Client: What stands out at this site is a single glutamate on the target. It sits beside a mostly greasy patch, and all three CDR loops of the starting nanobody reach it. The target is the DUF4351 domain-containing protein from Nocardia cyriacigeorgica.

Target sequence: MTTAERLMAQGRAEGMAEGEMRGQREVLLLLLEAKFGLLPPGVVAAVRTADPAEQWVWARRVVMAWTLGDVFSWSSWDEGEMRGARSAVTGLLKTRFGELPIEFESMVQAADSDQLRMWGRRILTESTIEDVFA
Starting nanobody: QVQLQESGGGLVQAGGSLRLSCAASGNLFSIVFMGWYRQAPGKERELVAGILNGRTLGYADSVKGRFTISRDNAKNTVYLQMNSLKPEDTAVYYCAVLERISRESNDYESYWGQGTQVTVSS

Consultant: That glutamate is E130. In the starting design, V32 in CDR1 and R100 in CDR3 lie against it, R100 also forms a salt bridge with it, N53 in CDR2 hydrogen-bonds to its backbone, and Y108 in CDR3 hydrogen-bonds to it. Nearby, the binder's L52 and L98 cover the target's F104. Binder numbering simply runs along the chain. Nothing here is measured: the structures are predicted, and the verdicts on binding come from how those predicted interfaces score.

Client: Round one is N53->R/N106->E. N53 holds the backbone of E130, and N106, in CDR3, rests against the target's I129. What happens?

Consultant: The pair comes out behind in the prediction, so the starting design remains the current lead. Neither new side chain is placed reliably, so the contacts can't say why. An arginine near E130 is sensible on charge alone, but that doesn't settle how the pair behaves.

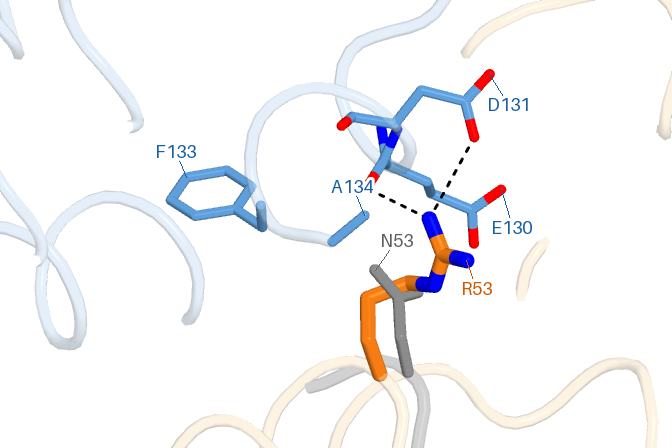
N53->R in CDR2, with the target's E130, D131, F133 and A134; the old side chain is gray, the new one orange and the target's residues blue. These views use one predicted model apiece and draw its polar contacts as dashes; a bond that most other predictions lack is treated as absent in the text.

Client: Next, L57->E/S110->T. L57 is in CDR2, and its backbone hydrogen-bonds to Q115 of the target. S110, in CDR3, hydrogen-bonds to E103.

Consultant: This variant is a poorer predicted binder, and neither swap is kept. T110 keeps the bond to E103 and adds packing there, but E57 makes only faint contact with M107 and Q115, and the backbone bond is gone. A likely reason is that a charged side chain gains little beside M107 and the uncharged Q115.

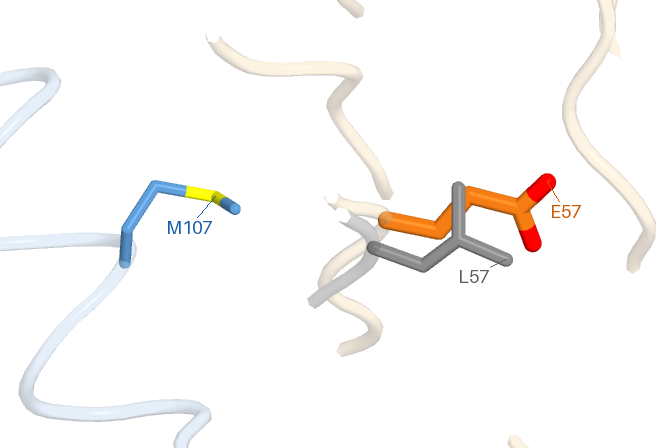
L57->E in CDR2, beside the target's M107.

Client: Round three puts a different positive charge at 53: N53->K/R100->Y. The old N53 bonds to the backbone of E130, and R100 has its salt bridge to the same residue.

Consultant: Predicted binding is weaker, and the starting design still leads. K53 lies against E130 without a salt bridge, and Y100 finds no steady partner. R103 moves onto E130, but the charge pairing from position 100 is lost, which may be the main cost.

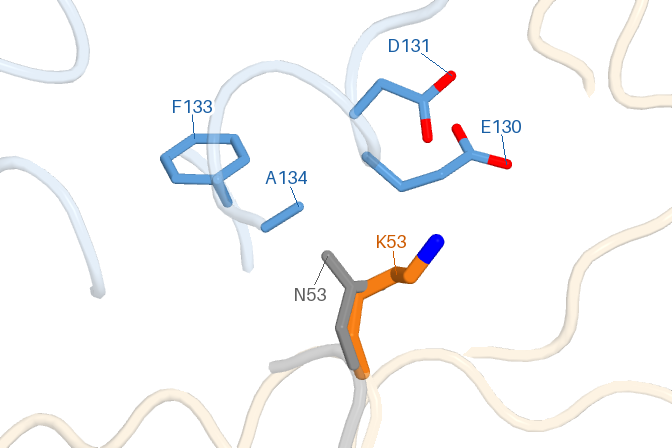
N53->K in CDR2, near the target's E130, D131, F133 and A134.

Client: Then L52->M/N53->R. L52, in CDR2, covers F104, M107 and F133 of the target, while N53 is still on the E130 backbone.

Consultant: Together they are predicted to be beneficial, and both are carried forward. M52 keeps all three of L52's contacts and adds E130; R53 forms a salt bridge with E130, and V32 now also touches F104. Opposite charges meeting at E130 probably help, though the round can't separate the two swaps. R53 also appeared in round one's weaker pair, so its value seems to depend on its company.

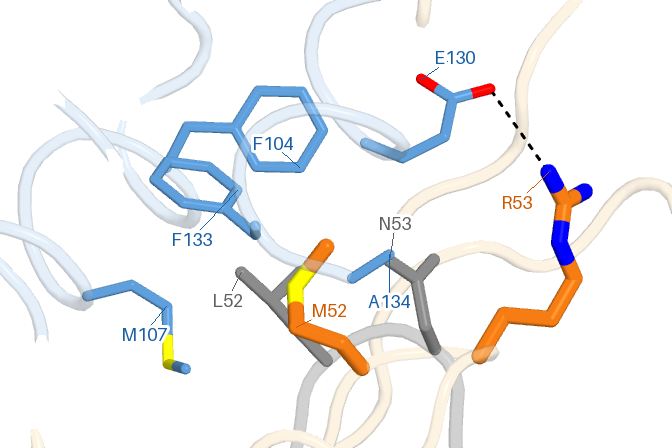
L52->M/N53->R in CDR2, with the target's F104, M107, E130, F133 and A134.

Client: On that new lead, L57->I/G58->V. L57 offers its backbone bond to Q115, and G58, next to it in CDR2, only grazes M107 and A110.

Consultant: The variant comes out ahead in the prediction and becomes the current lead. I57 keeps the backbone bond, and V58 now sits firmly against M107 and A110. The R53 salt bridge is missing from this model, so the gain comes despite that loss. A nonpolar side chain meeting nonpolar neighbors at 58 is the plausible reason.

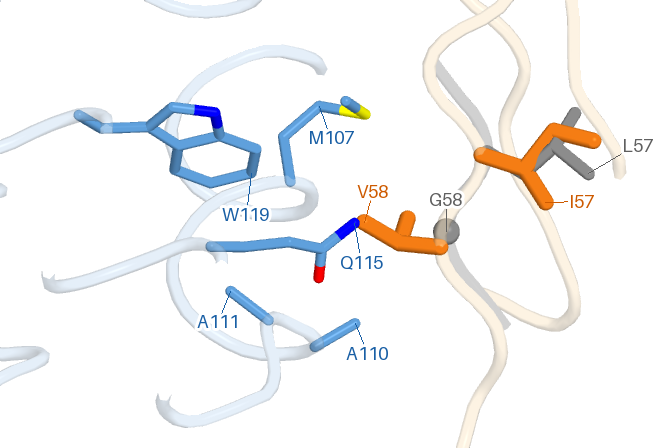
L57->I/G58->V in CDR2, with the target's M107, A110, A111, Q115 and W119.

Client: Now I57->M/L98->D. I57 holds Q115 through its backbone, and L98, in CDR3, covers P101, E103 and F104.

Consultant: It is predicted to bind much more weakly, and the lead stands. The nanobody settles in a different pose, with D98 against P40 and bonded to the backbone of G42, and M57 just grazing E54. An acid in L98's place would give up greasy contact and face the like charge of E103, which may be why the original pose is abandoned.

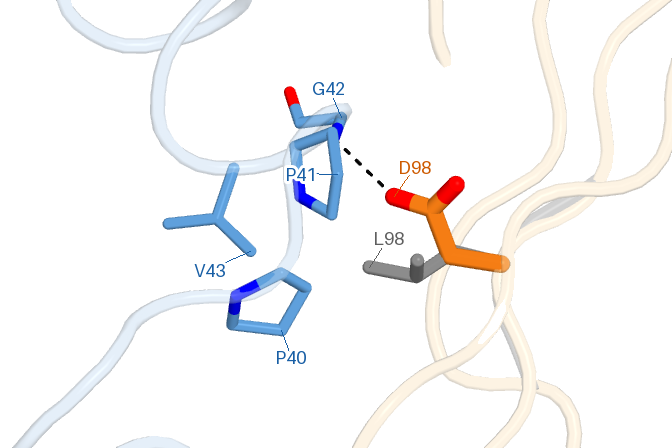
L98->D in CDR3, near the target's P40, P41, G42 and V43, with the old binder laid onto the new pose.

Client: Round seven is M52->E/Y59->V. M52 covers F104, M107, E130 and F133; Y59, also in CDR2, lightly touches A110.

Consultant: The pair is predicted to be strongly deleterious, and nothing is carried over. Neither new side chain has a trustworthy position. A negative charge at 52 would suit neither the greasy neighbors nor E130, though Y59->V may contribute too.

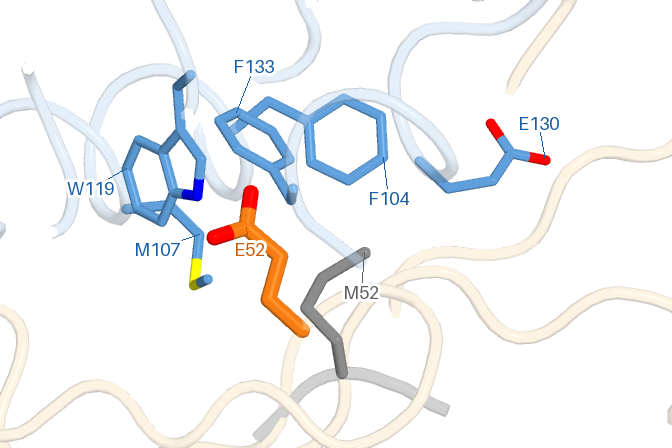
M52->E in CDR2, with the target's F104, M107, W119, E130 and F133; the variant is laid onto the earlier design's pose.

Client: Consider R55->G/N106->E. R55, in CDR2, has no steady partner on the target, and N106 in the current lead rests against F97.

Consultant: This one is predicted to bind more tightly, and both swaps join the lead. E106 keeps F97, adds I129 and hydrogen-bonds to the I129 backbone. G55 still touches nothing, while the R53 salt bridge to E130 returns. There are losses: T56's bond to the A134 backbone and Y108's contacts with E130. The new anchoring at 106 may outweigh them, but the swaps aren't separated.

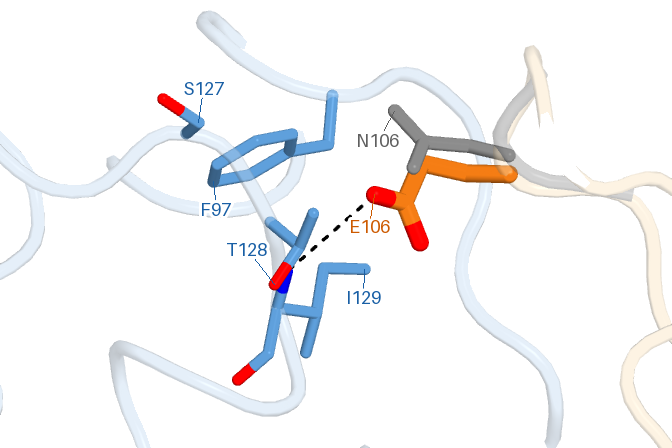
N106->E in CDR3, with the target's F97, S127, T128 and I129.

Client: With that as the lead, I57->L/Y108->R. I57 still has its backbone bond to Q115, and Y108 lies against P101 and F104.

Consultant: Predicted binding is far weaker, so both swaps are dropped. L57 keeps the backbone bond, and R108 keeps P101 and F104 while gaining a salt bridge to E130. But R53 loses its own salt bridge there, and E106 loses its backbone bond. A second arginine may compete for E130 rather than add to what is already there.

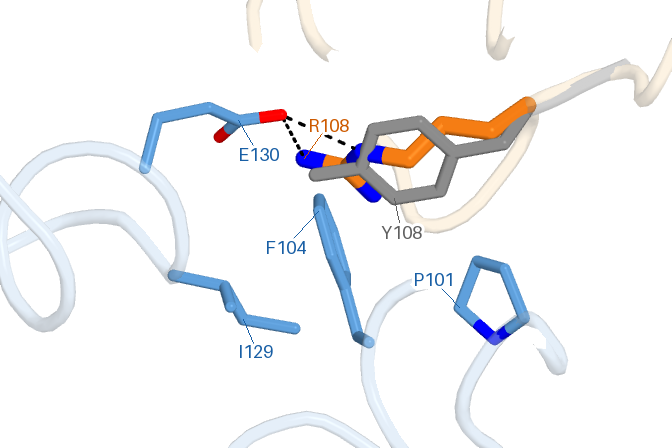
Y108->R in CDR3, with the target's P101, F104, I129 and E130.

Client: What about M52->L/L98->Y? M52 spans F104, M107, E130 and F133, and L98 covers P101, E103 and F104.

Consultant: The double swap is a much poorer predicted binder, and the lead is unchanged. Neither residue is placed with confidence, so the contacts offer no explanation. The starting design carried leucine at 52, so that residue is not impossible there, but this doesn't prove that Y98 is to blame.

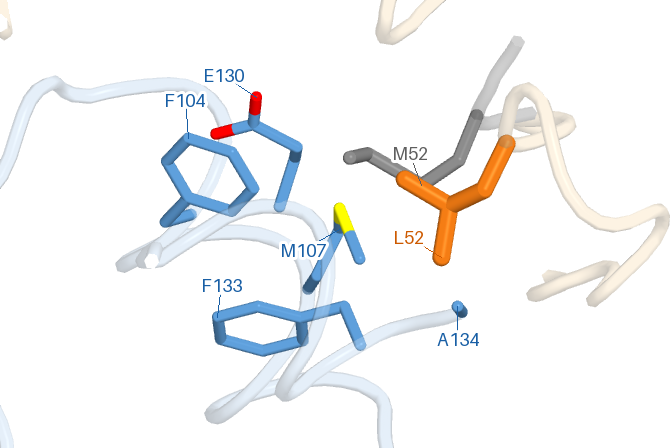
M52->L in CDR2, with the target's F104, M107, E130, F133 and A134.

Client: Next is G50->K/Y59->R. G50, in CDR2, has no steady contact, and Y59 only skims A110.

Consultant: It falls far behind in the prediction, and the lead keeps G50 and Y59. Yet K50 looks busy: it bonds to S106 and the E103 backbone and lies against M107. R59 does no more than Y59 did. Meanwhile the framework residues Y37 and L47 lose their packing against S106, perhaps because a long lysine crowds a spot where glycine left room.

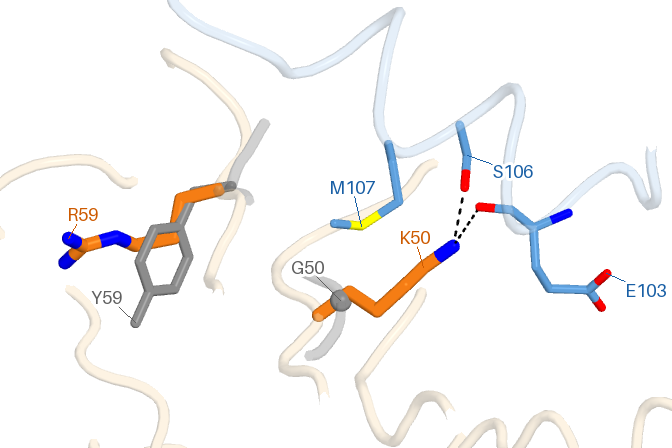
G50->K/Y59->R in CDR2, with the target's E103, S106 and M107.

Client: Two greasy exchanges follow: F33->M/L98->I. F33, in CDR1, lies against E103 and M107, and L98 has its usual three partners.

Consultant: The change is predicted to be markedly deleterious and is not kept. I98 retains P101, E103 and F104, while M33 keeps M107 but loses E103. Y37 picks up E103, and Y108 reaches I129. These contacts don't account for so large a drop.

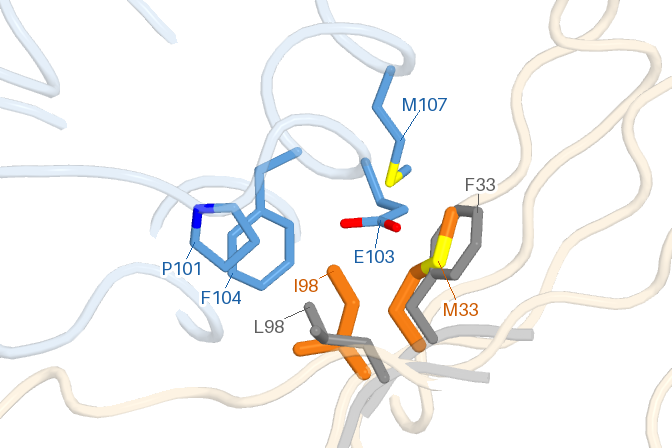
F33->M/L98->I in CDR1 and CDR3, with the target's P101, E103, F104 and M107.

Client: Then F33->Y/T56->Y. F33 is on E103 and M107, and T56, in CDR2, bonds to the F133 backbone.

Consultant: Much weaker binding is predicted, and the lead holds. Y33 repeats the contacts of F33. Y56 spreads over M107, Q115 and W119 but gives up the F133 backbone bond, and the backbone-mediated bonds of I57 and E106 vanish as well. The bulk of Y56 may buy local packing at the expense of its neighbors.

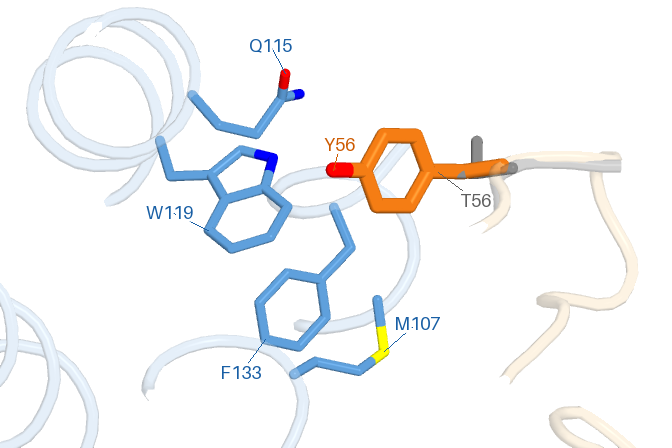
T56->Y in CDR2, with the target's M107, Q115, W119 and F133; the old binder is laid onto the new pose.

Client: How does M52->F/I57->R do? M52 has its four partners, and I57 its backbone bond to Q115.

Consultant: It is predicted to be a far poorer binder, so M52 and I57 stay. F52 keeps every contact and adds A134, R57 keeps the backbone bond, and D61 gains a salt bridge to R86. Against that, V32 loses E130 and E106 loses F97. Those losses may matter, but the contacts alone don't explain the size of the fall.

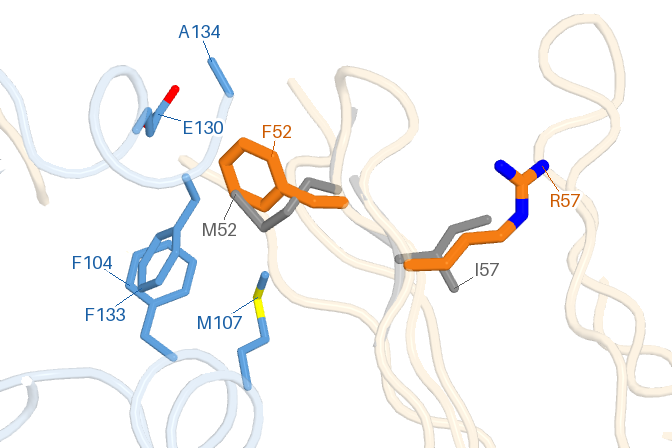
M52->F/I57->R in CDR2, with the target's F104, M107, E130, F133 and A134.

Client: L98->S/E106->N changes two CDR3 residues. L98 covers P101, E103 and F104; E106 touches F97 and I129 and bonds to the I129 backbone.

Consultant: The prediction puts this well behind, and neither swap is adopted. S98 bonds to E103 and still touches F104 but loses P101, and N106 keeps only F97. Y108 regains E130, which evidently isn't enough. Less greasy cover at 98 and a lost backbone bond at 106 fit the result, with their shares unknown.

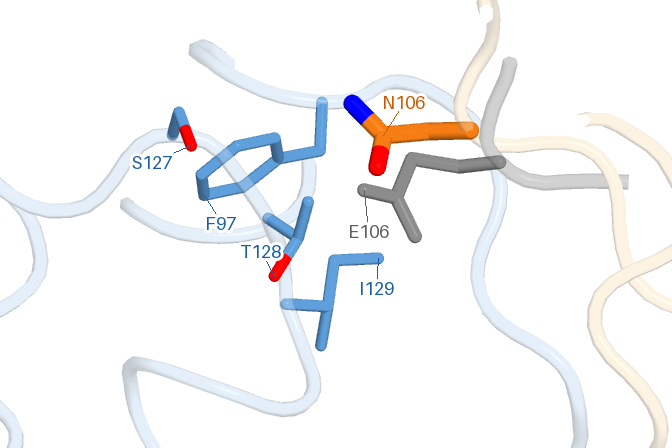
E106->N in CDR3, with the target's F97, S127, T128 and I129.

Client: And T56->W/V58->K? T56 bonds to the F133 backbone, and V58 sits against M107 and A110.

Consultant: Predicted binding drops sharply, and the lead is untouched. Neither new side chain settles reliably. A charged lysine is a poor match for M107 and A110, though the large W56 could be equally at fault.

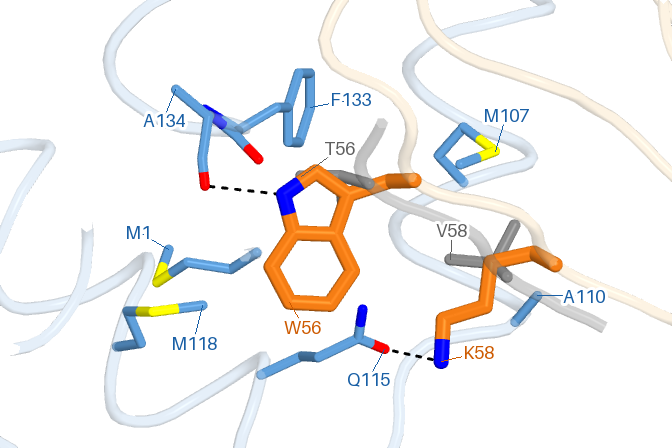
T56->W/V58->K in CDR2, with the target's M1, M107, A110, Q115, M118, F133 and A134.

Client: So which design is the overall best, and what does it carry?

Consultant: It is the one from the R55->G/N106->E round, holding L52->M/N53->R/R55->G/L57->I/G58->V/N106->E. It is predicted to bind far more tightly than the starting design.

Best design: QVQLQESGGGLVQAGGSLRLSCAASGNLFSIVFMGWYRQAPGKERELVAGIMRGGTIVYADSVKGRFTISRDNAKNTVYLQMNSLKPEDTAVYYCAVLERISRESEDYESYWGQGTQVTVSS

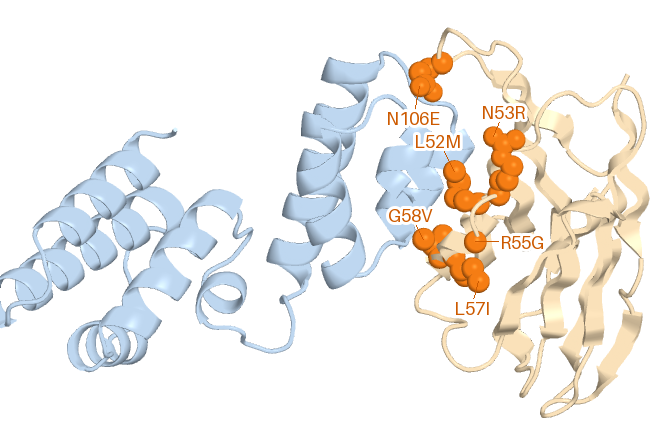
The whole final complex, with the target in pale blue, the binder in pale orange and the side chains that differ from the start as orange spheres.

Client: What does this target want from a binder, then?

Consultant: The predictions favor greasy cover over F104 and M107, with charge kept for E130. Position 52 does best with methionine; glutamate, leucine and phenylalanine all appear in losing pairs. At 58, valine suits M107 and A110, and lysine looks unwise. At 57, isoleucine is favored, with its backbone on Q115; no replacement tried there helps, charged or not.

For E130, arginines at 53 and 100 are the favored partners. Lysine at 53 doesn't form the salt bridge, and an extra arginine at 108 seems to disturb the existing one, so tyrosine is the better choice there. In CDR3, leucine at 98 outlasts aspartate, tyrosine, isoleucine and serine, while glutamate at 106 is favored for reaching the I129 backbone. Phenylalanine at 33 and threonine at 56 are also best kept.

Avoid acids against the greasy patch, bulk at 56 and lysine at 50, and don't judge a swap by its new contacts alone: several losing variants gain some. Every round changes two residues, so each of these single-position lessons remains tentative.